The target is a YwqK family toxin-antitoxin system antitoxin from an unclassified Hymenobacter, possibly a single domain of it: MLIGLAVIVAACTATPPTGRFDRLGQRQGRHRAYYDDARTQLLTRGRYRHGQPVGRWRYYALAGELQRQERYRRHGFSDVTYYYPSGQVARRGRARVIDEPSGAHFFWLGEWQHFSPAGTLDSVQRYELGKHLSTRYLTDKRKLPER

The starting design is a 94-residue minibinder: MSAKEKLKKLMDKIAKMGSPVIIAVADLANPDEPPDGDKTMFEKMRRGEVTPKEAIEALKLMAQAIKERKDTKEAKEVLKEIEELIKELEKELQ

In silico complex, binder last:
Amino acid sequence: MLIGLAVIVAACTATPPTGRFDRLGQRQGRHRAYYDDARTQLLTRGRYRHGQPVGRWRYYALAGELQRQERYRRHGFSDVTYYYPSGQVARRGRARVIDEPSGAHFFWLGEWQHFSPAGTLDSVQRYELGKHLSTRYLTDKRKLPER
Amino acid sequence: MSAKEKLKKLMDKIAKMGSPVIIAVADLANPDEPPDGDKTMFEKMRRGEVTPKEAIEALKLMAQAIKERKDTKEAKEVLKEIEELIKELEKELQ
Repeated sequence: MLIGLAVIVAACTATPPTGRFDRLGQRQGRHRAYYDDARTQLLTRGRYRHGQPVGRWRYYALAGELQRQERYRRHGFSDVTYYYPSGQVARRGRARVIDEPSGAHFFWLGEWQHFSPAGTLDSVQRYELGKHLSTRYLTDKRKLPER
Repeated sequence: MSAKEKLKKLMDKIAKMGSPVIIAVADLANPDEPPDGDKTMFEKMRRGEVTPKEAIEALKLMAQAIKERKDTKEAKEVLKEIEELIKELEKELQ
């Protein structure tokens, strides 16, 4: 018997639970969450180790397109990519989560690439502790609305 | 206590759960706009800078992510607060 709850009474269903737990009750292994209780529209998937997200995590819009991807590193750092609905990269950079007295705080840091919907690198923005410090525009002069 | 004040306090509780995945799913409530720095949906909700509709959509996604965690007393309490707050916000939309 896998799980000891009323839901287990219907354990002959085709779809197993999306997550696993270690002996201490912490999340372990593959994990999925869905927009709906019927588990037909994937919201996010990734892996846990000892209750912490590890490796690559993917986040999906309701229509099914990938909207965000993360790659977790040590010490709460992650590489983050956001996508337009078309699948083109929209934003790419680094983030970190730190525990503060007020709870977990997520912030952007370092250089972030900002792309147009057509895939052109429009700017590089710099952050420190989530604070926007500067923007360097890479827009072609012929495309600016200064004519 | 107003719905906006309840929202701010609920976001603080969720932040203290320490799960970056739960926080990250809130951005999917607006799939057409990638965030721009600290203007993530979660941070806007923490500051009360959201409409009732935006808050409802983000709370629904966060609840789905919380449901997949181990069934802790804290998670159950947060899920109940989310459900109650969604109902209150839905009344504001009529």

The site lies mainly on the target's strands, where aromatic side chains such as Tyr59 and Trp57 mix with arginines. The binder sets helix 2 against these strands, runs the following loop past target Tyr82 and Arg91, and places helix 4 beside target Tyr35. All structures and binding effects here are computed, not measured, and may be mistaken. Each trial modifies the best design so far, called the reference.

The first trial combines V21F and I23L in helix 2, where Val21 rests on target Trp57 and Ile23 on target Phe106. Relative to the reference, predicted binding deteriorates. Phe21 reaches target His31, Tyr48, Trp57 and Tyr59, but Leu23 only grazes target Ala104. Losing the packing on Phe106 may outweigh the added aromatic contact, although the pair cannot be separated.

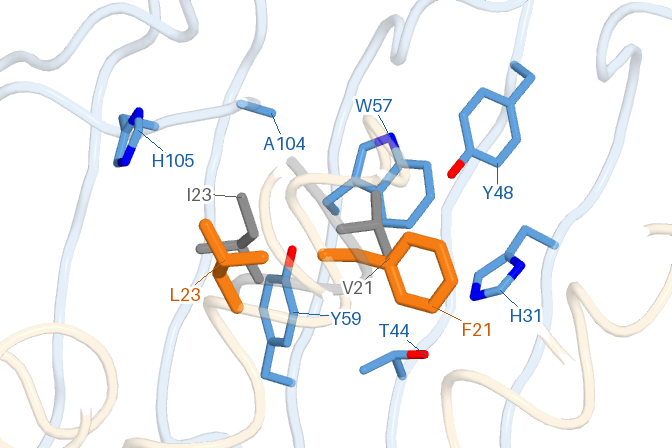
V21F and I23L near target Trp57, Tyr59 and Ala104, with old side chains gray, new ones orange and target residues blue. Each close-up shows one of several predicted models, with close polar atoms joined by dashes; a bond that most other predictions lack is treated as absent in the text.

V21A trims the same valine that lies against target Trp57. Engineered into the reference, it is predicted to preserve binding. Alanine still touches Trp57, which suggests that valine's extra methyl groups contribute little. Val21 stays.

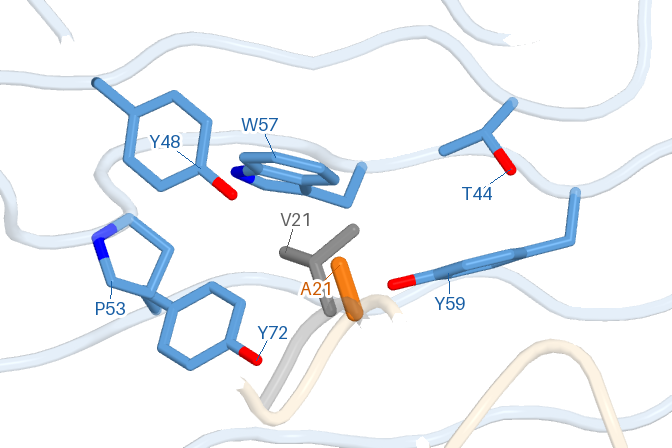
V21A with target Tyr48, Pro53, Trp57 and Tyr72.

V21I enlarges that valine instead, while K70Q replaces a loop lysine lying on target Phe21. The mutant is classified as strongly affinity-reducing in the prediction. The binder adopts a different pose, with Gln70 against target Gln26 and Ile21 lacking a stable partner. Either substitution could have dislodged it.

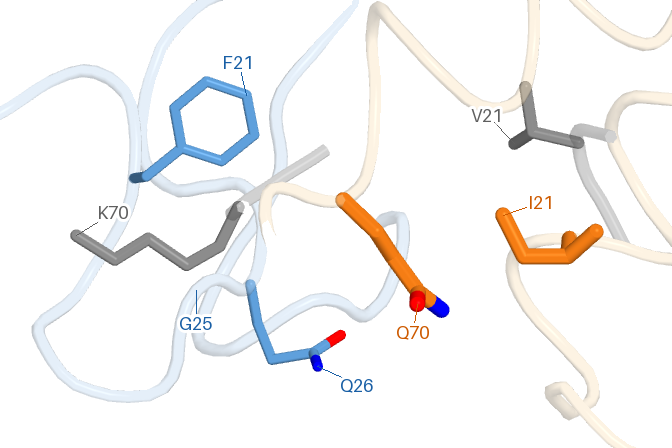
K70Q and V21I, with the old binder laid onto the new pose near target Phe21 and Gln26.

L61E puts an acid in helix 4, where Leu61 packs against target Tyr35. Predicted binding deteriorates sharply, and no reliable pose emerges. A likely reason is that a carboxylate is costly to shield from water and substitutes poorly for leucine against an aromatic ring.

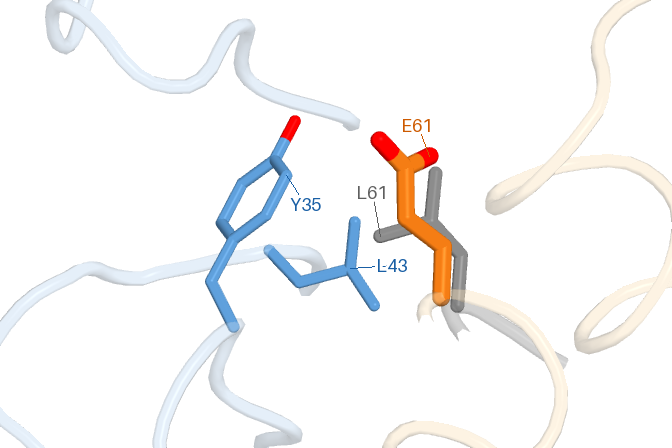
L61E laid onto the earlier pose, beside target Tyr35 and Leu43.

The next trial pairs G18V with L28Y. Loop residue Gly18 skims target Ala104, and Leu28 in helix 2 nestles among target Leu43, Tyr59 and Gln67. The substitutions are predicted to loosen binding greatly, leaving the pose uncertain. Tyrosine may crowd the leucine's site, or valine may resist a backbone shape that glycine allows.

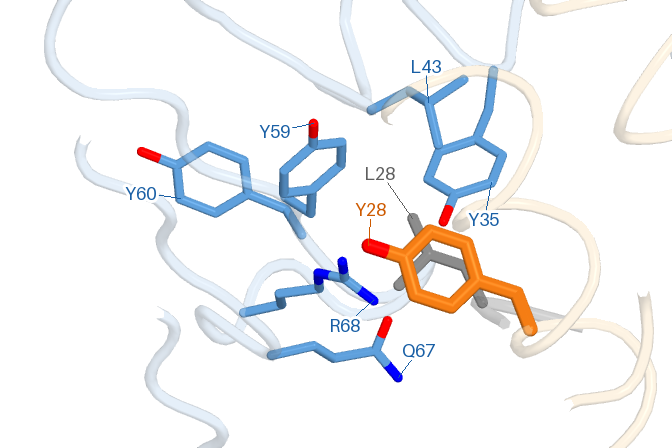
L28Y with target Leu43, Tyr59 and Gln67.

P35Y and Q64R replace a loop proline on target Tyr82 and a helix 4 glutamine that touches target Tyr34 and Tyr35 and hydrogen-bonds to target Asp37. The mutant is computed to be roughly affinity-neutral and is set aside. The new tyrosine meets target Trp108 and Tyr127, while Arg64 forms a salt bridge with Asp37. These contacts seem only to compensate for those they replace.

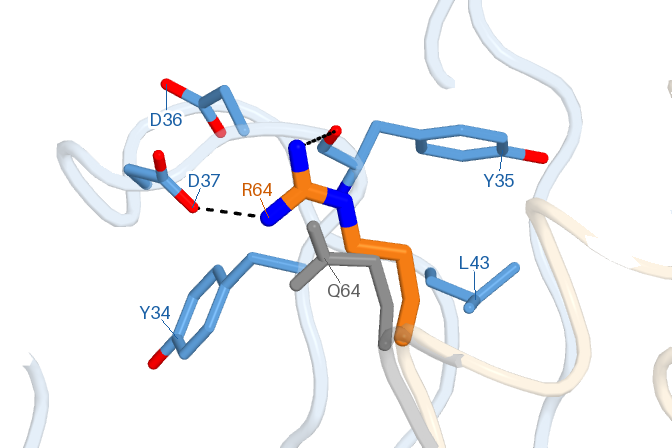
Q64R with target Tyr35, Asp36 and Asp37.

K16V alters a helix 1 lysine that leans on target Ser102. Predicted binding persists essentially unchanged, and the reference stands. Valine touches neighboring target Gly103 instead, so this loop contact apparently has little need of a positive charge.

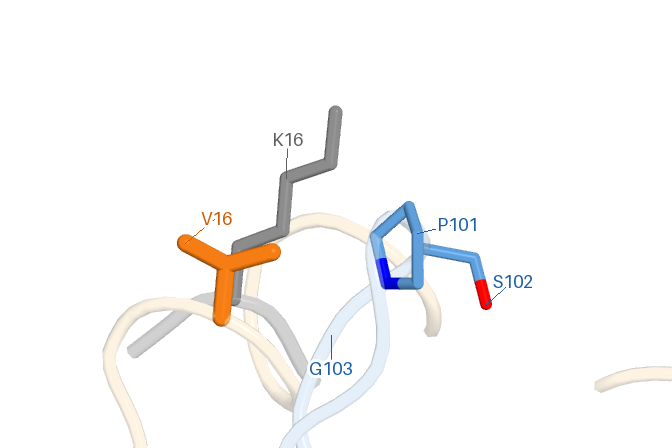
K16V beside target Pro101, Ser102 and Gly103.

V21Q offers a polar side chain in place of the valine on target Trp57. It is predicted to tighten binding and becomes the reference. Glutamine keeps the Trp57 contact, adds target Pro53 and hydrogen-bonds to target Tyr48 and Tyr72. Its amide probably satisfies tyrosine hydroxyls that neither valine nor alanine can use. Binder Arg69 also gains hydrogen bonds to target Arg27 and Tyr48.

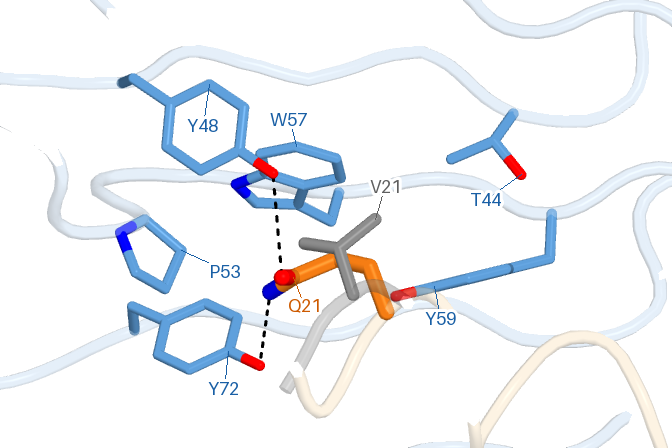
V21Q among target Tyr48, Pro53, Trp57 and Tyr72.

G37L adds a side chain to a loop glycine whose backbone hydrogen-bonds to target Tyr127. The prediction classes this mutant as strongly affinity-reducing. Leucine keeps that bond and touches target Gln125, but binder Pro34 loses target Arg91, and binder Arg69 loses its bond to target Arg27. The loop may depend on glycine's small size or backbone freedom.

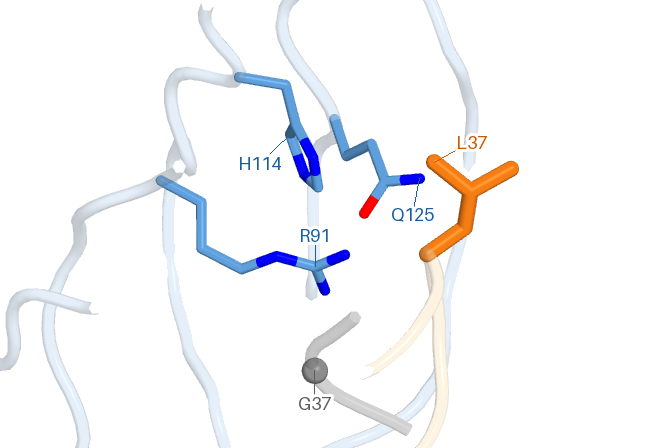
G37L, with the old binder laid onto the new pose near target Arg91, His114 and Gln125.

E68I and K70T act at the end of helix 4. Glu68 forms a salt bridge with target Arg39 and hydrogen-bonds to target Thr18 and Arg27, whereas Lys70 now only brushes target Pro17 and Arg27. Predicted binding deteriorates. Ile68 packs on target His31 and Ala33 but loses the Arg39 and Thr18 links, Thr70 has no lasting contact, and the pose shifts. Removing the carboxylate is a plausible cause, though it is not tested alone.

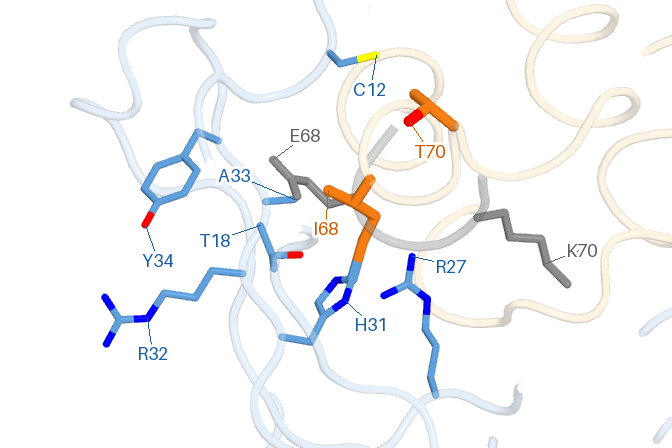
E68I and K70T near target Thr18, Arg27, His31 and Ala33.

D38Q neutralizes a loop aspartate in light contact with target Tyr127, Gly130 and His132. It is predicted to loosen binding. Glutamine makes similarly faint contacts, while binder Gln21 loses target Pro53 and binder Leu28 loses target Gln67. The local contacts explain little, although attraction between the acid and nearby target Lys131 could matter.

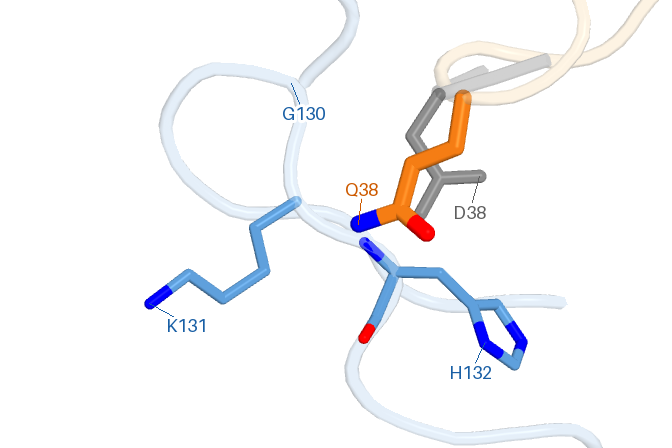
D38Q beside target Gly130, Lys131 and His132.

G18K and L61Y revisit the glycine near target Ala104 and the leucine on target Tyr35. The mutant is computed to be strongly affinity-reducing. Lys18 reaches target Asp99 and Tyr61 still meets Tyr35, but the pose shifts, breaking the hydrogen bonds from binder Gln21 to target Tyr72 and from binder Gln64 to target Asp37. Added bulk at either position could be responsible.

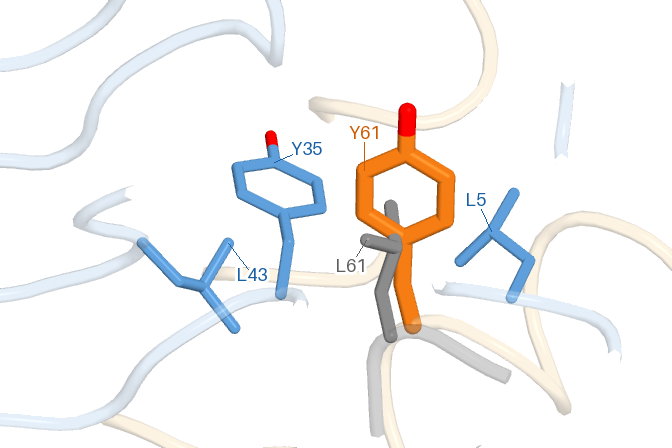
L61Y with target Leu5, Tyr35 and Leu43.

K39N changes a loop lysine with no regular target partner, and R69E reverses the charge of the helix 4 arginine bonded to target Arg27 and Tyr48. Predicted binding improves, and both substitutions enter the reference. Asn39 remains unengaged, while Glu69 keeps the Tyr48 bond but loses the one to Arg27. The contacts do not account for the gain, but reduced positive charge may suit this arginine-rich target.

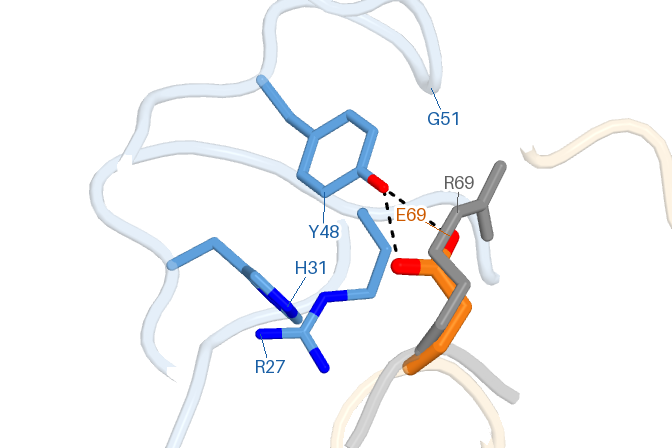
R69E with target Arg27, His31 and Tyr48.

A15V and P34L enlarge a helix 1 alanine, whose backbone bonds to target Ala104, and a loop proline on target Tyr84, Ala90 and Arg91. They are predicted to preserve binding and are not retained. Val15 keeps the bond and adds target Gly103, and Leu34 has the proline's partners. Both positions appear to tolerate a larger nonpolar group.

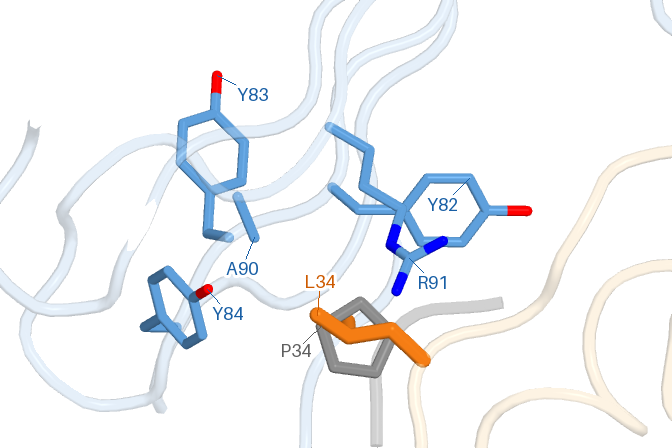
P34L with target Tyr84, Ala90 and Arg91.

K16E and A65K replace the lysine against target Ser102 and Gly103 and a helix 4 alanine that scarcely reaches target Ala33. The mutant is classed as about affinity-neutral in the model, so the reference stays. Glu16 makes only faint contact. Lys65 hydrogen-bonds to target His31 and Tyr48, but binder Glu68 loses contacts with target Thr18 and Arg32, so gains and losses may cancel.

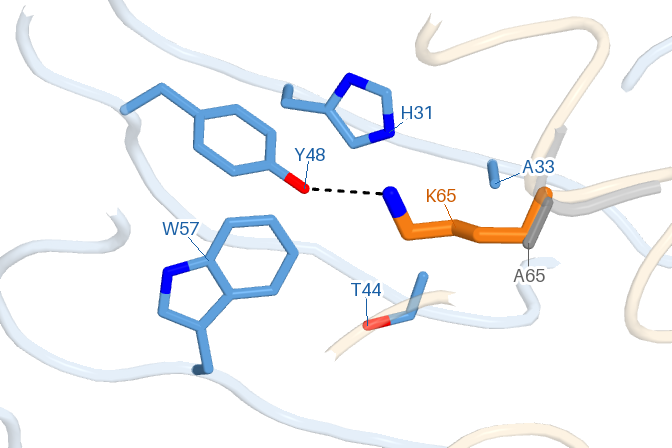
A65K among target His31, Thr44 and Tyr48.

Q21F and P34W put aromatic rings in place of the glutamine bonded to target Tyr48 and Tyr72 and the proline on target Tyr84, Ala90 and Arg91. Predicted binding remains about level, and neither is kept. Phe21 packs on target His31, Ala33, Thr44 and Trp57, and Trp34 extends to target Tyr82 and Tyr83. Broader packing may offset the lost polar bonds, including the salt bridge from binder Asp36 to target Arg91. Phenylalanine at position 21 is thus tolerable in this combination.

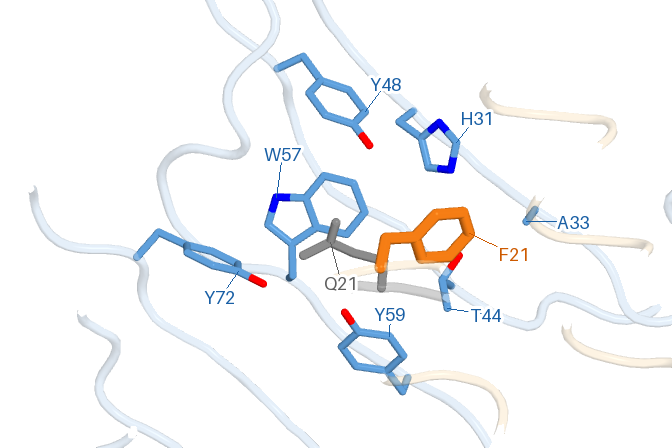
Q21F with target His31, Thr44, Tyr48 and Trp57.

D36E lengthens the loop aspartate that pairs with target Arg91 and His114, and A65Q replaces the alanine near target Ala33. Together they are predicted to tighten binding, giving a new reference. Glu36 keeps the Arg91 salt bridge and packs on target Trp108, whose backbone now bonds with that of binder Gly37. Gln65 hydrogen-bonds to target His31 and Thr44. Longer reach may help at either position or both.

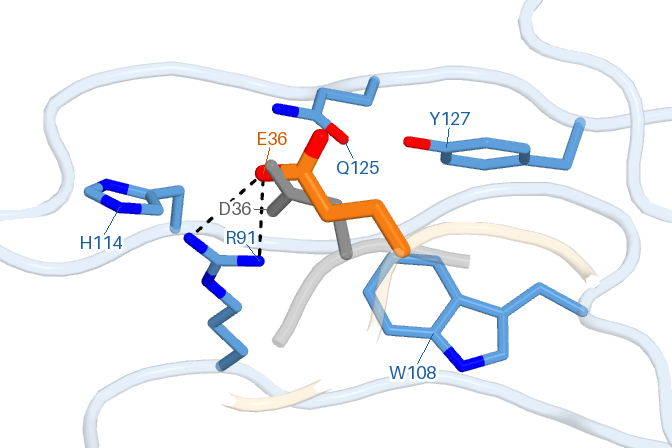
D36E with target Arg91, Trp108 and His114.

E36I and Q64N replace the glutamate on target Arg91 and Trp108 and shorten the glutamine that engages target Tyr34, Tyr35 and Asp37. The mutant is computed to be affinity-reducing. Ile36 touches Arg91 without a salt bridge, and binder Gly37 loses its bond to Trp108. Asn64 still bonds to the target backbone but gives up Asp37 and the packing on Tyr35. The lost charge and the shorter reach are both plausible causes.

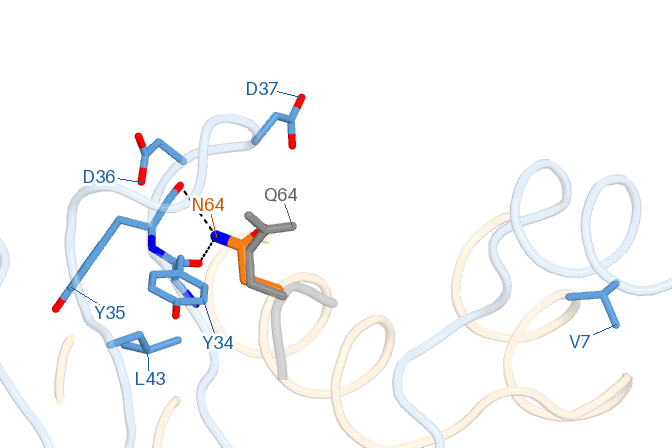
Q64N with target Tyr34, Tyr35 and Asp37.

The best design carries V21Q, D36E, K39N, A65Q and R69E. It is predicted to bind far better than the start, with a confidently modelled interface: MSAKEKLKKLMDKIAKMGSPQIIAVADLANPDEPPEGDNTMFEKMRRGEVTPKEAIEALKLMAQQIKEEKDTKEAKEVLKEIEELIKELEKELQ

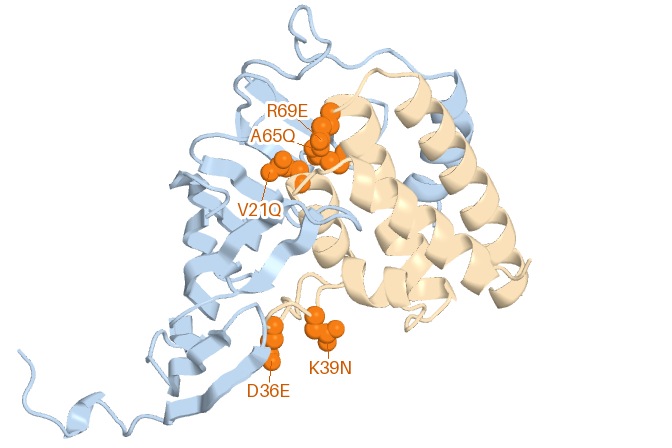
The final complex, with the target pale blue, the binder pale orange and side chains that differ from the start as orange spheres.

Against this target, the predictions favor a nonpolar center bordered by polar side chains with enough reach. Binder Ala24, Val25 and Leu28 cover target Tyr59, and Leu61 lies on target Tyr35 and Leu43. Position 21 favors glutamine, which packs on target Trp57 while bonding to Tyr48 and Tyr72. In helix 4, the favored arrangement has a long polar residue at 64 for target Asp37, glutamine at 65 for target His31 and Thr44, and glutamates at 68 and 69 for target Arg39 and Tyr48. Acids also suit binder positions 27, 36 and 38, which finally pair with target Arg68, Arg91 and Lys131. Several of these preferences rest on paired substitutions, and position 27 is never varied.

The predictions argue against an acid at binder position 61, bulk at Gly37 and neutralizing Asp38. Less certainly, they disfavor enlarging Gly18 or Leu28 and placing nonpolar residues at 36 or 68. Positions 15, 16, 34 and 35 appear more forgiving, but extra contact there brings no clear predicted gain.